The target is GABA(A) receptor associated protein (GABARAP): MKFMYKEEHPFEKRRSEGEKIRKKYPDRVPVIVEKAPKARIGDLDKKKYLVPSDLTVGQFYFLIRKRIHLRAEDALFFFVNNVIPPTSATMGLLYQEHHEEDFFLYIAYSDESVYGDVLKDV

The starting binder is a nanobody of 116 residues: QLQLVESGGGLVQAGGSLRLSCTASGSIFSAGWFRQGPGKEREFVAYIFIRGGRTYYADSVKGRFTISRDNAKNTLYLQMNSLKSEDTAVYYCAAYGPDNPLDDVWGKGTRVTVSS

Here is the predicted structure of the unmutated complex.
Amino acid sequence: MKFMYKEEHPFEKRRSEGEKIRKKYPDRVPVIVEKAPKARIGDLDKKKYLVPSDLTVGQFYFLIRKRIHLRAEDALFFFVNNVIPPTSATMGLLYQEHHEEDFFLYIAYSDESVYGDVLKDV
Amino acid sequence: QLQLVESGGGLVQAGGSLRLSCTASGSIFSAGWFRQGPGKEREFVAYIFIRGGRTYYADSVKGRFTISRDNAKNTLYLQMNSLKSEDTAVYYCAAYGPDNPLDDVWGKGTRVTVSS
């Protein structure tokens, strides 16, 4: 999956920051949240979040919906490594299983249940 | 806007006990304690998830400190037992509220001094 955060921040700076966050704040996980390519949905005001590790994915959906001002009928899907994570999982478990070598968890969001065709090269 | 006020700090002898309180101006989602000792960076102490009651502790305080909450009073507690000189610090409460749960709020801190 393609993230603008990675284009805007060199790997060494991301890794240094992510490692520092994890050591200083073991109660939370560093997460990058970006809109999926070509998704027709509102933007977030920032990309980097320190998320309580016990927060469920379902609770995180609710928080993101509120932050991008979605109506109750609007769809929202999260993608981690091109799959939709289970809503009952904690953000801490999701981080443990899917964080990258820079110590960040990367989540794309979309109004569609399939991550865009442009990223189907595998 | 969520506001946090710490209290209960003071001077205590090594081996003694002290209970810190953090009173929130509204409901909190999850909360914890951090501390900053003289000449040191702020460090994690303890955390509690408001629903479910799961707790986390820094290794340096496990078995000595207990975090708890009283939801009716919107109050978080830190019971500190078997205090050591290295526990001397300003203790900060930090919490996430339900209206802005991706941005935490911090109190001004309460000072704890442990004399040997």

The site on the target centers on a hydrophobic patch, formed by the strand running from Tyr49 to Pro52, loop residue Leu55, and helix residues Phe60 and Leu63. Around it lie the target's Tyr25 and Pro26 and a rim of charges, including Lys24, Asp27, Arg28, Lys46, Asp54 and Arg67. Numbering is sequential along each chain and follows no antibody scheme.

Every structure and binding effect here comes from a computer prediction, with nothing measured. Each variant is made from the best design so far, called the parent, and compared with it.

The first variant combines I50A and D104E. The binder's Ile50 has no consistent contact with the target, while its Asp104 forms a salt bridge with target Arg28. Together, the mutations are predicted to hurt binding. The variant cannot be placed reliably on the target, so there are no new contacts to read. Glutamate's extra carbon may put the charge in a less favorable spot, though either mutation could be responsible.

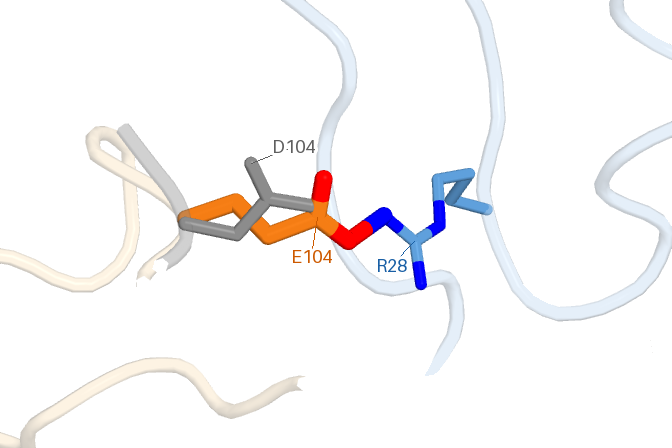
D104E beside target Arg28, with the old side chain in gray, the new one in orange and the target in blue. Only one of the repeated predictions is pictured each time, with dashes for its possible hydrogen bonds; the description keeps to bonds found in a majority of the models.

P101R and L102P change neighboring residues in the binder's third binding loop. Pro101 rests on target Leu63, and Leu102 nestles among target Tyr49, Phe60 and Leu63. Under this pair, predicted affinity goes down, and no dependable binding mode emerges. Bringing a charge to a greasy patch and swapping leucine for a short, rigid proline are both plausible costs.

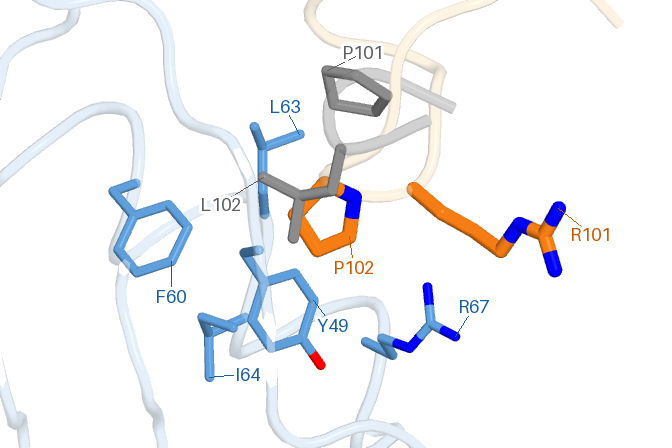
L102P and P101R with target Tyr49, Phe60, Leu63, Ile64 and Arg67.

R51I replaces a binder arginine that has no lasting contact with the target. The computed verdict: it seems to hurt binding. The binder's placement becomes uncertain, and the parent's contacts do not explain why.

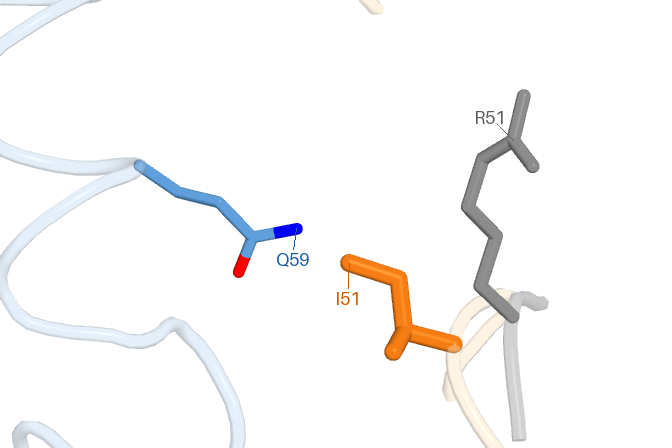
R51I near target Gln59, with the variant laid onto the parent's pose.

Let's talk about Y96W with P98D. The binder's Tyr96 lies against target Arg28 and Pro52, hydrogen bonding to that arginine and to the backbone of target Leu50, while binder Pro98 has no regular partner. The pair is expected to hurt binding, and yields no trustworthy complex. Tryptophan may be too bulky for the space, but its effect cannot be separated from that of the added charge.

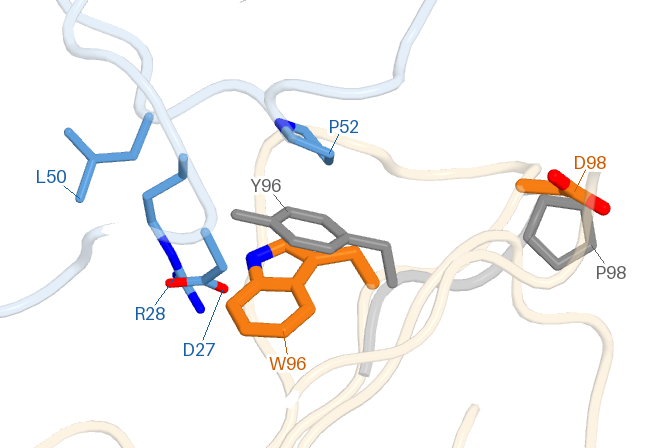
Y96W and P98D laid onto the parent's pose, with target Asp27, Arg28, Leu50 and Pro52.

P101E and L102I return to the binder residues that together cover target Tyr49, Phe60 and Leu63. With these mutations, modelled affinity falls, and the binding mode is unresolved. Glutamate is probably a poor match for a nonpolar surface, and isoleucine, which branches closer to the backbone, may not fit where leucine does.

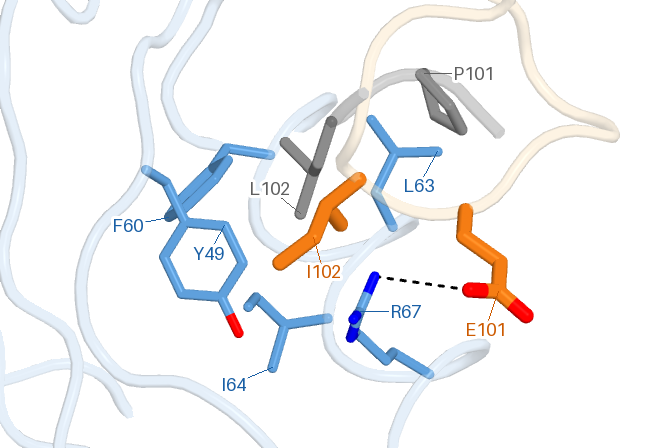
L102I and P101E with target Tyr49, Phe60, Leu63, Ile64 and Arg67.

P98Y changes only the binder's Pro98, which makes no sustained contact with the target. The prediction: it seems to help binding a great deal, and this variant becomes the parent. Tyr98 gains a hydrogen bond to target Lys66 through its backbone. Since the ring has no contact of its own, the benefit may come from releasing proline's constraint on the loop.

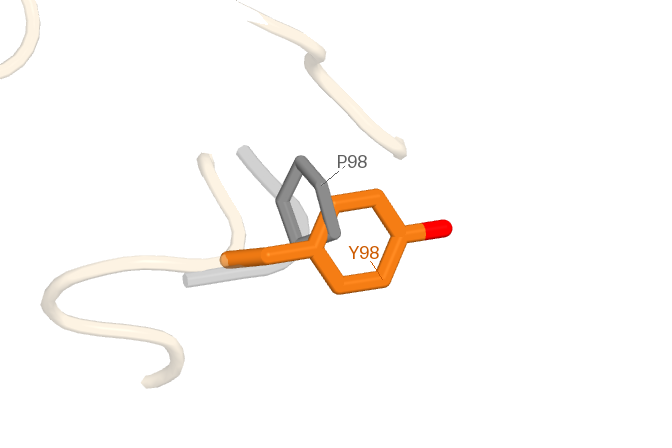
P98Y, with no target residue close enough to be drawn.

Next come F29V and I50F. In the new parent, binder Phe29 leans on target Leu55 and Leu63, and binder Ile50 grazes target Gln59. The pair makes little difference to predicted binding, so the parent stays. Val29 only brushes target Leu55 and Gln59, and Phe50 finds no stable partner. Binder Tyr96 loses its hydrogen bonds, but binder Tyr47 picks up target Arg28 and binder Phe49 reaches target Pro52, so the gains may offset the losses.

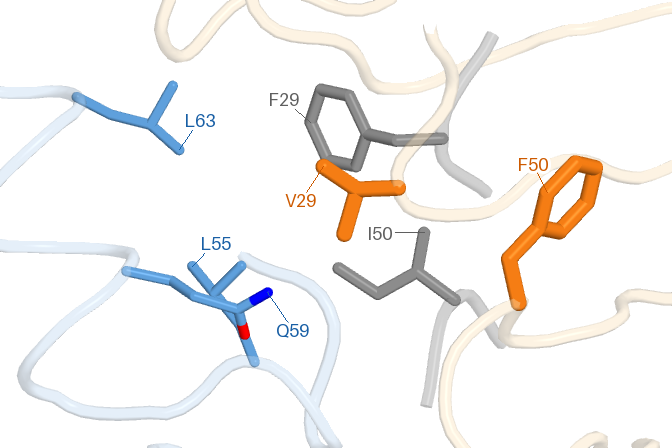
F29V and I50F with target Leu55, Gln59 and Leu63.

P101L and D104E alter the binder's proline on target Leu63 and its aspartate paired with target Arg28. Under these mutations, computed affinity drops sharply. Glu104 keeps the salt bridge, while Leu101 now lies against target Lys66 and makes a backbone hydrogen bond to target Arg67. Binder Tyr98 loses its hydrogen bond, and new contacts appear as far away as target Lys20 and Lys24. This suggests that the binder has shifted into a poorer fit.

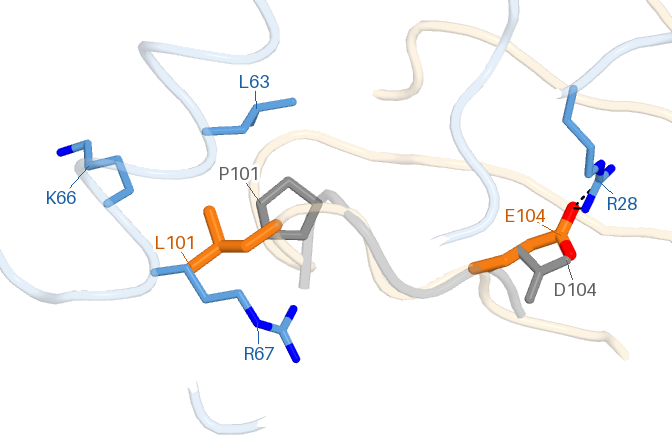
P101L and D104E with target Arg28, Leu63, Lys66 and Arg67.

Y96I removes the binder ring that sits against target Arg28 and Pro52, along with its hydrogen-bonding hydroxyl. The computed result: it seems to hurt binding badly. No convincing complex forms. Isoleucine is hydrophobic too, so the position probably needs something more specific, such as the reach and flat face of a ring.

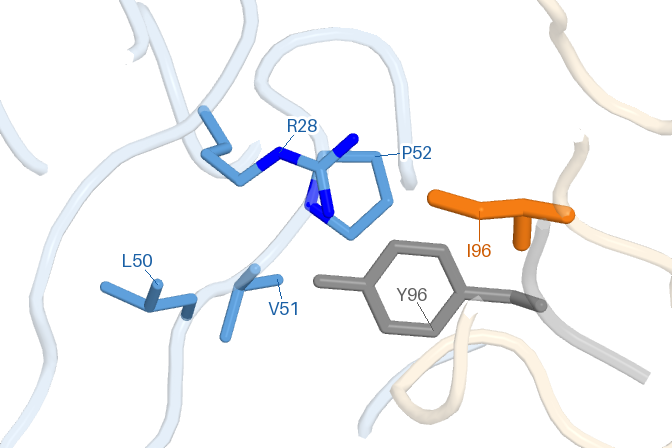
Y96I with target Arg28, Leu50, Val51 and Pro52.

Consider F49H with D104T. Binder Phe49 touches target Asp54, and binder Asp104 holds the salt bridge to target Arg28. This combination is predicted to hurt binding severely, leaving the binder's position in doubt. Neutral threonine cannot form a salt bridge, which is a likely cost, though the more polar ring at 49 may contribute.

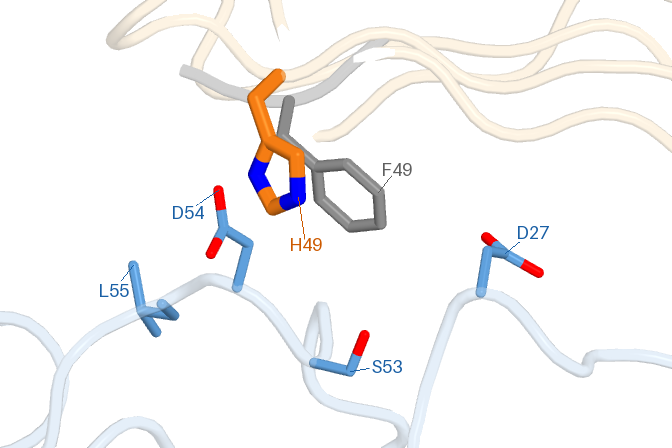
F49H laid onto the parent's pose, with target Asp27, Ser53, Asp54 and Leu55.

R51T and D104R remove one arginine and add another. In this parent, binder Arg51 lies along target Asp54 and Thr56, while binder Asp104 still pairs with target Arg28. With both changes, predicted affinity falls steeply, and there is no reliable structure to inspect. Placing a positive charge opposite an arginine should turn attraction into repulsion, and losing the Arg51 contacts could add to the damage.

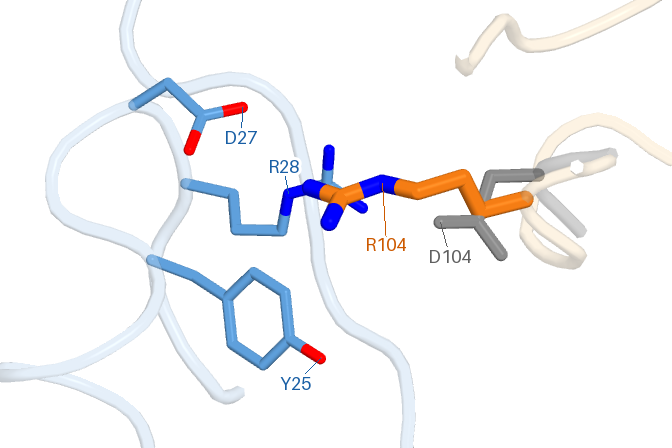
D104R laid onto the parent's pose, with target Tyr25, Asp27 and Arg28.

Y98I replaces the binder tyrosine whose backbone bonds to target Lys66. The modelled verdict: it seems not to matter for binding, and the parent keeps Tyr98. Ile98 has no persistent contact, while binder Pro101 gains target Leu55 and binder Leu102 trades target Ile64 for Val51. Apparently neither the ring nor the hydrogen bond is essential, which supports the idea that the earlier gain comes from removing proline.

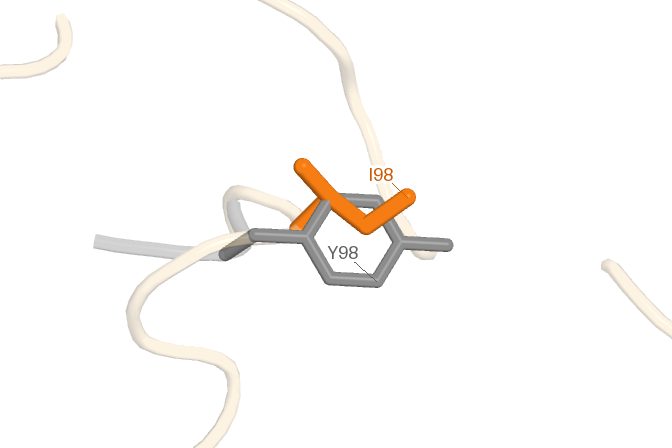
Y98I, with the parent laid onto the new pose and no target residue close enough to be drawn.

Now take Y96F with G97P. Binder Tyr96 contacts target Arg28 and Pro52 and hydrogen bonds to target Arg28 and Leu50, whereas binder Gly97 has no settled contact. The pair is predicted to help binding, and both mutations join Tyr98 in a new parent.

Phe96 gives up the hydrogen bonds but keeps the ring contacts, and Pro97 does not engage the target. Elsewhere, binder Phe29, Pro101 and Leu102 gain contacts with target Pro52, Leu55 and Val51, respectively, while binder Arg54 loses its salt bridge and Tyr98 its hydrogen bond. A stiffer loop or a less polar ring may seat the binder better on the hydrophobic patch, but neither mutation can take the credit alone.

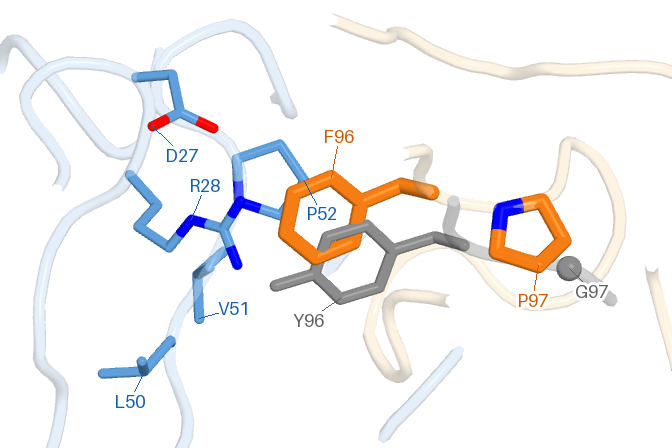
Y96F and G97P with target Asp27, Arg28, Leu50, Val51 and Pro52.

S30V enlarges a binder serine that only skims target Pro52. Under S30V, predicted affinity goes down a long way. Val30 makes fuller contact with that proline, so the contacts alone do not explain the loss. Perhaps a branched, nonpolar side chain is awkward in a spot so near target Asp54.

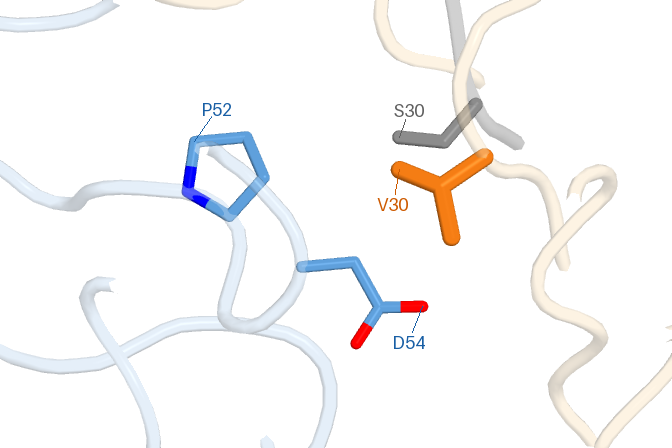
S30V with target Pro52 and Asp54.

D104E now appears by itself, lengthening the binder side chain that pairs with target Arg28. The prediction: it seems to hurt binding. The salt bridge survives, but Glu104 comes close to the negative charge of target Asp27, and binder Asp103 loses its bridge to target Lys46. These costs appear to outweigh new links from binder Arg51 and Arg54 to target Asp54. The extra length may also contribute to both earlier losses involving this mutation.

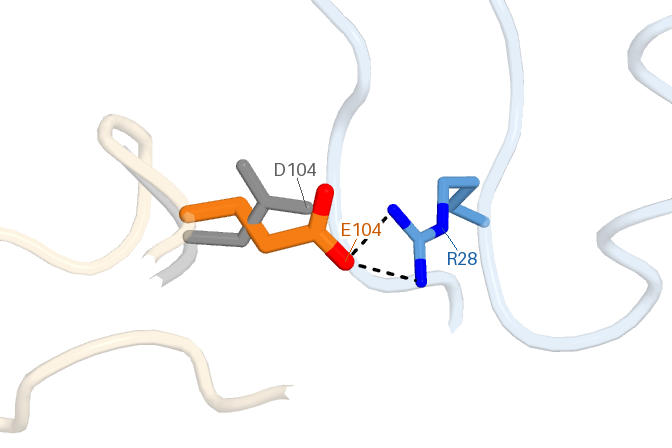
D104E with target Arg28.

Let's turn to I50P, at a binder position with no firm target contact in this parent. It is expected to hurt binding. Pro50 does touch target Asp54, but proline restricts the backbone and removes its hydrogen bond donor, which may disturb the stretch carrying binder Tyr47 and Phe49.

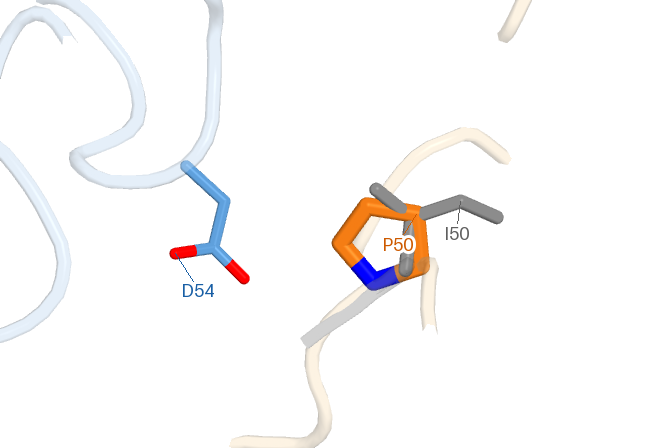
I50P with target Asp54.

Y47K and R51N change binder Tyr47, which rests against target Asp27, and binder Arg51, now in only glancing contact with target Asp54 and Gln59. With this pair, computed affinity plunges. Lys47 still touches target Asp27, bonds to its backbone and forms a salt bridge with target Asp54, while Asn51 has no regular contact. Exposed polar interactions compete with water, so they may not repay the loss of the ring or the arginine.

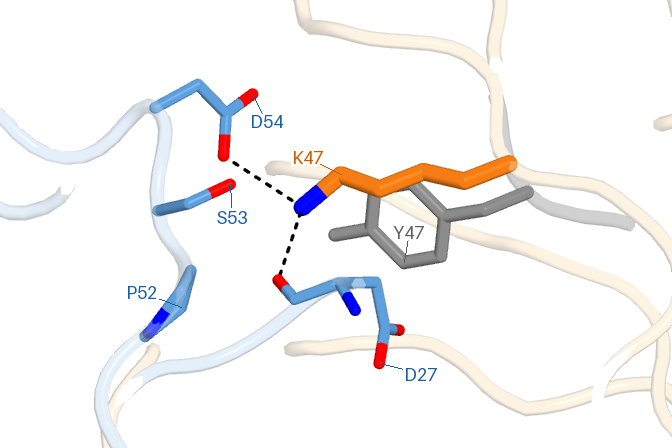
Y47K with target Asp27, Pro52, Ser53 and Asp54.

Y47D and F49I replace the binder rings lying against target Asp27 and Asp54, respectively. The modelled result: they seem to hurt binding greatly. Both new residues keep those partners, but Asp47 now sets one negative charge beside another, and binder Tyr56 loses touch with target Pro26. Repulsion and reduced aromatic surface probably outweigh the return of binder Arg54's salt bridge.

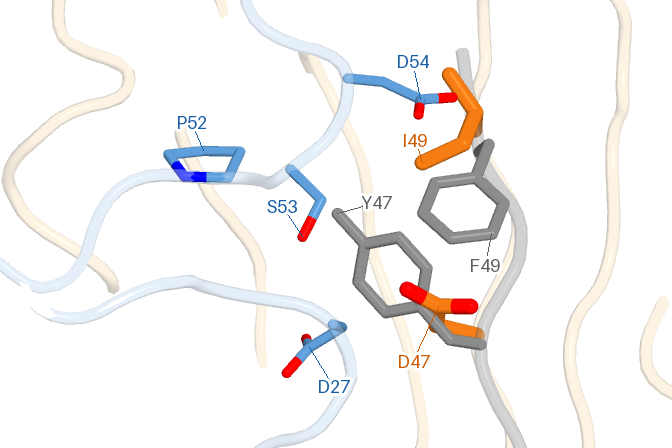
F49I and Y47D with target Asp27, Pro52, Ser53 and Asp54.

The best design overall carries Y96F, G97P and P98Y: QLQLVESGGGLVQAGGSLRLSCTASGSIFSAGWFRQGPGKEREFVAYIFIRGGRTYYADSVKGRFTISRDNAKNTLYLQMNSLKSEDTAVYYCAAFPYDNPLDDVWGKGTRVTVSS

It is predicted to bind far better than the starting nanobody, with moderate confidence in the modelled interface.

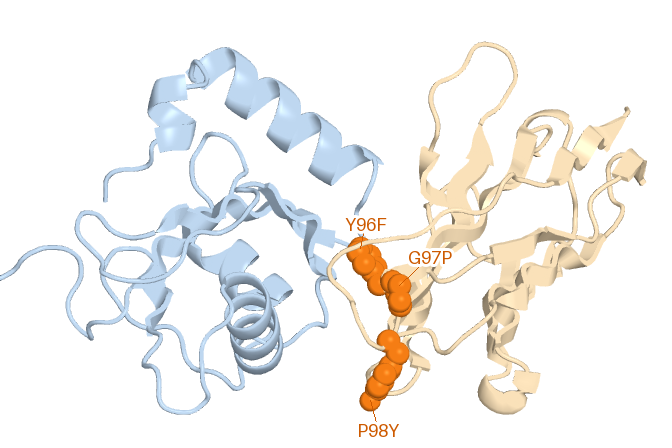
The final complex, with the target in pale blue, the binder in pale orange and the side chains changed by Y96F, G97P and P98Y as orange spheres.

For this target, the predictions favor a nonpolar center with carefully placed charges around it. Binder Phe29, Pro101 and Leu102 cover the hydrophobic patch, and an aromatic ring at binder position 96 lies against target Arg28 and Pro52. Phenylalanine there, paired with Pro97, does best, while position 98 does better with tyrosine or isoleucine than with proline. At the rim, binder Asp103 meets target Lys46 and Arg67, binder Glu41 meets target Lys24, and the short acid at binder position 104 suits target Arg28. The binder's aromatic Phe34, Phe44, Tyr47, Tyr56 and Trp106 cover the target loop from Tyr25 to Asp27, and its Phe49 lies against target Asp54.

The predictions argue against isoleucine at binder positions 51 and 96, valine at 30, proline at 50 and glutamate at 104. Less directly, since the evidence comes from paired mutations, they also discourage replacing Pro101 and Leu102, giving up the acid at 104, or exchanging Tyr47 and Phe49 for charged or smaller residues. Above all, they favor keeping the third binding loop well seated on the hydrophobic patch over collecting extra hydrogen bonds and salt bridges.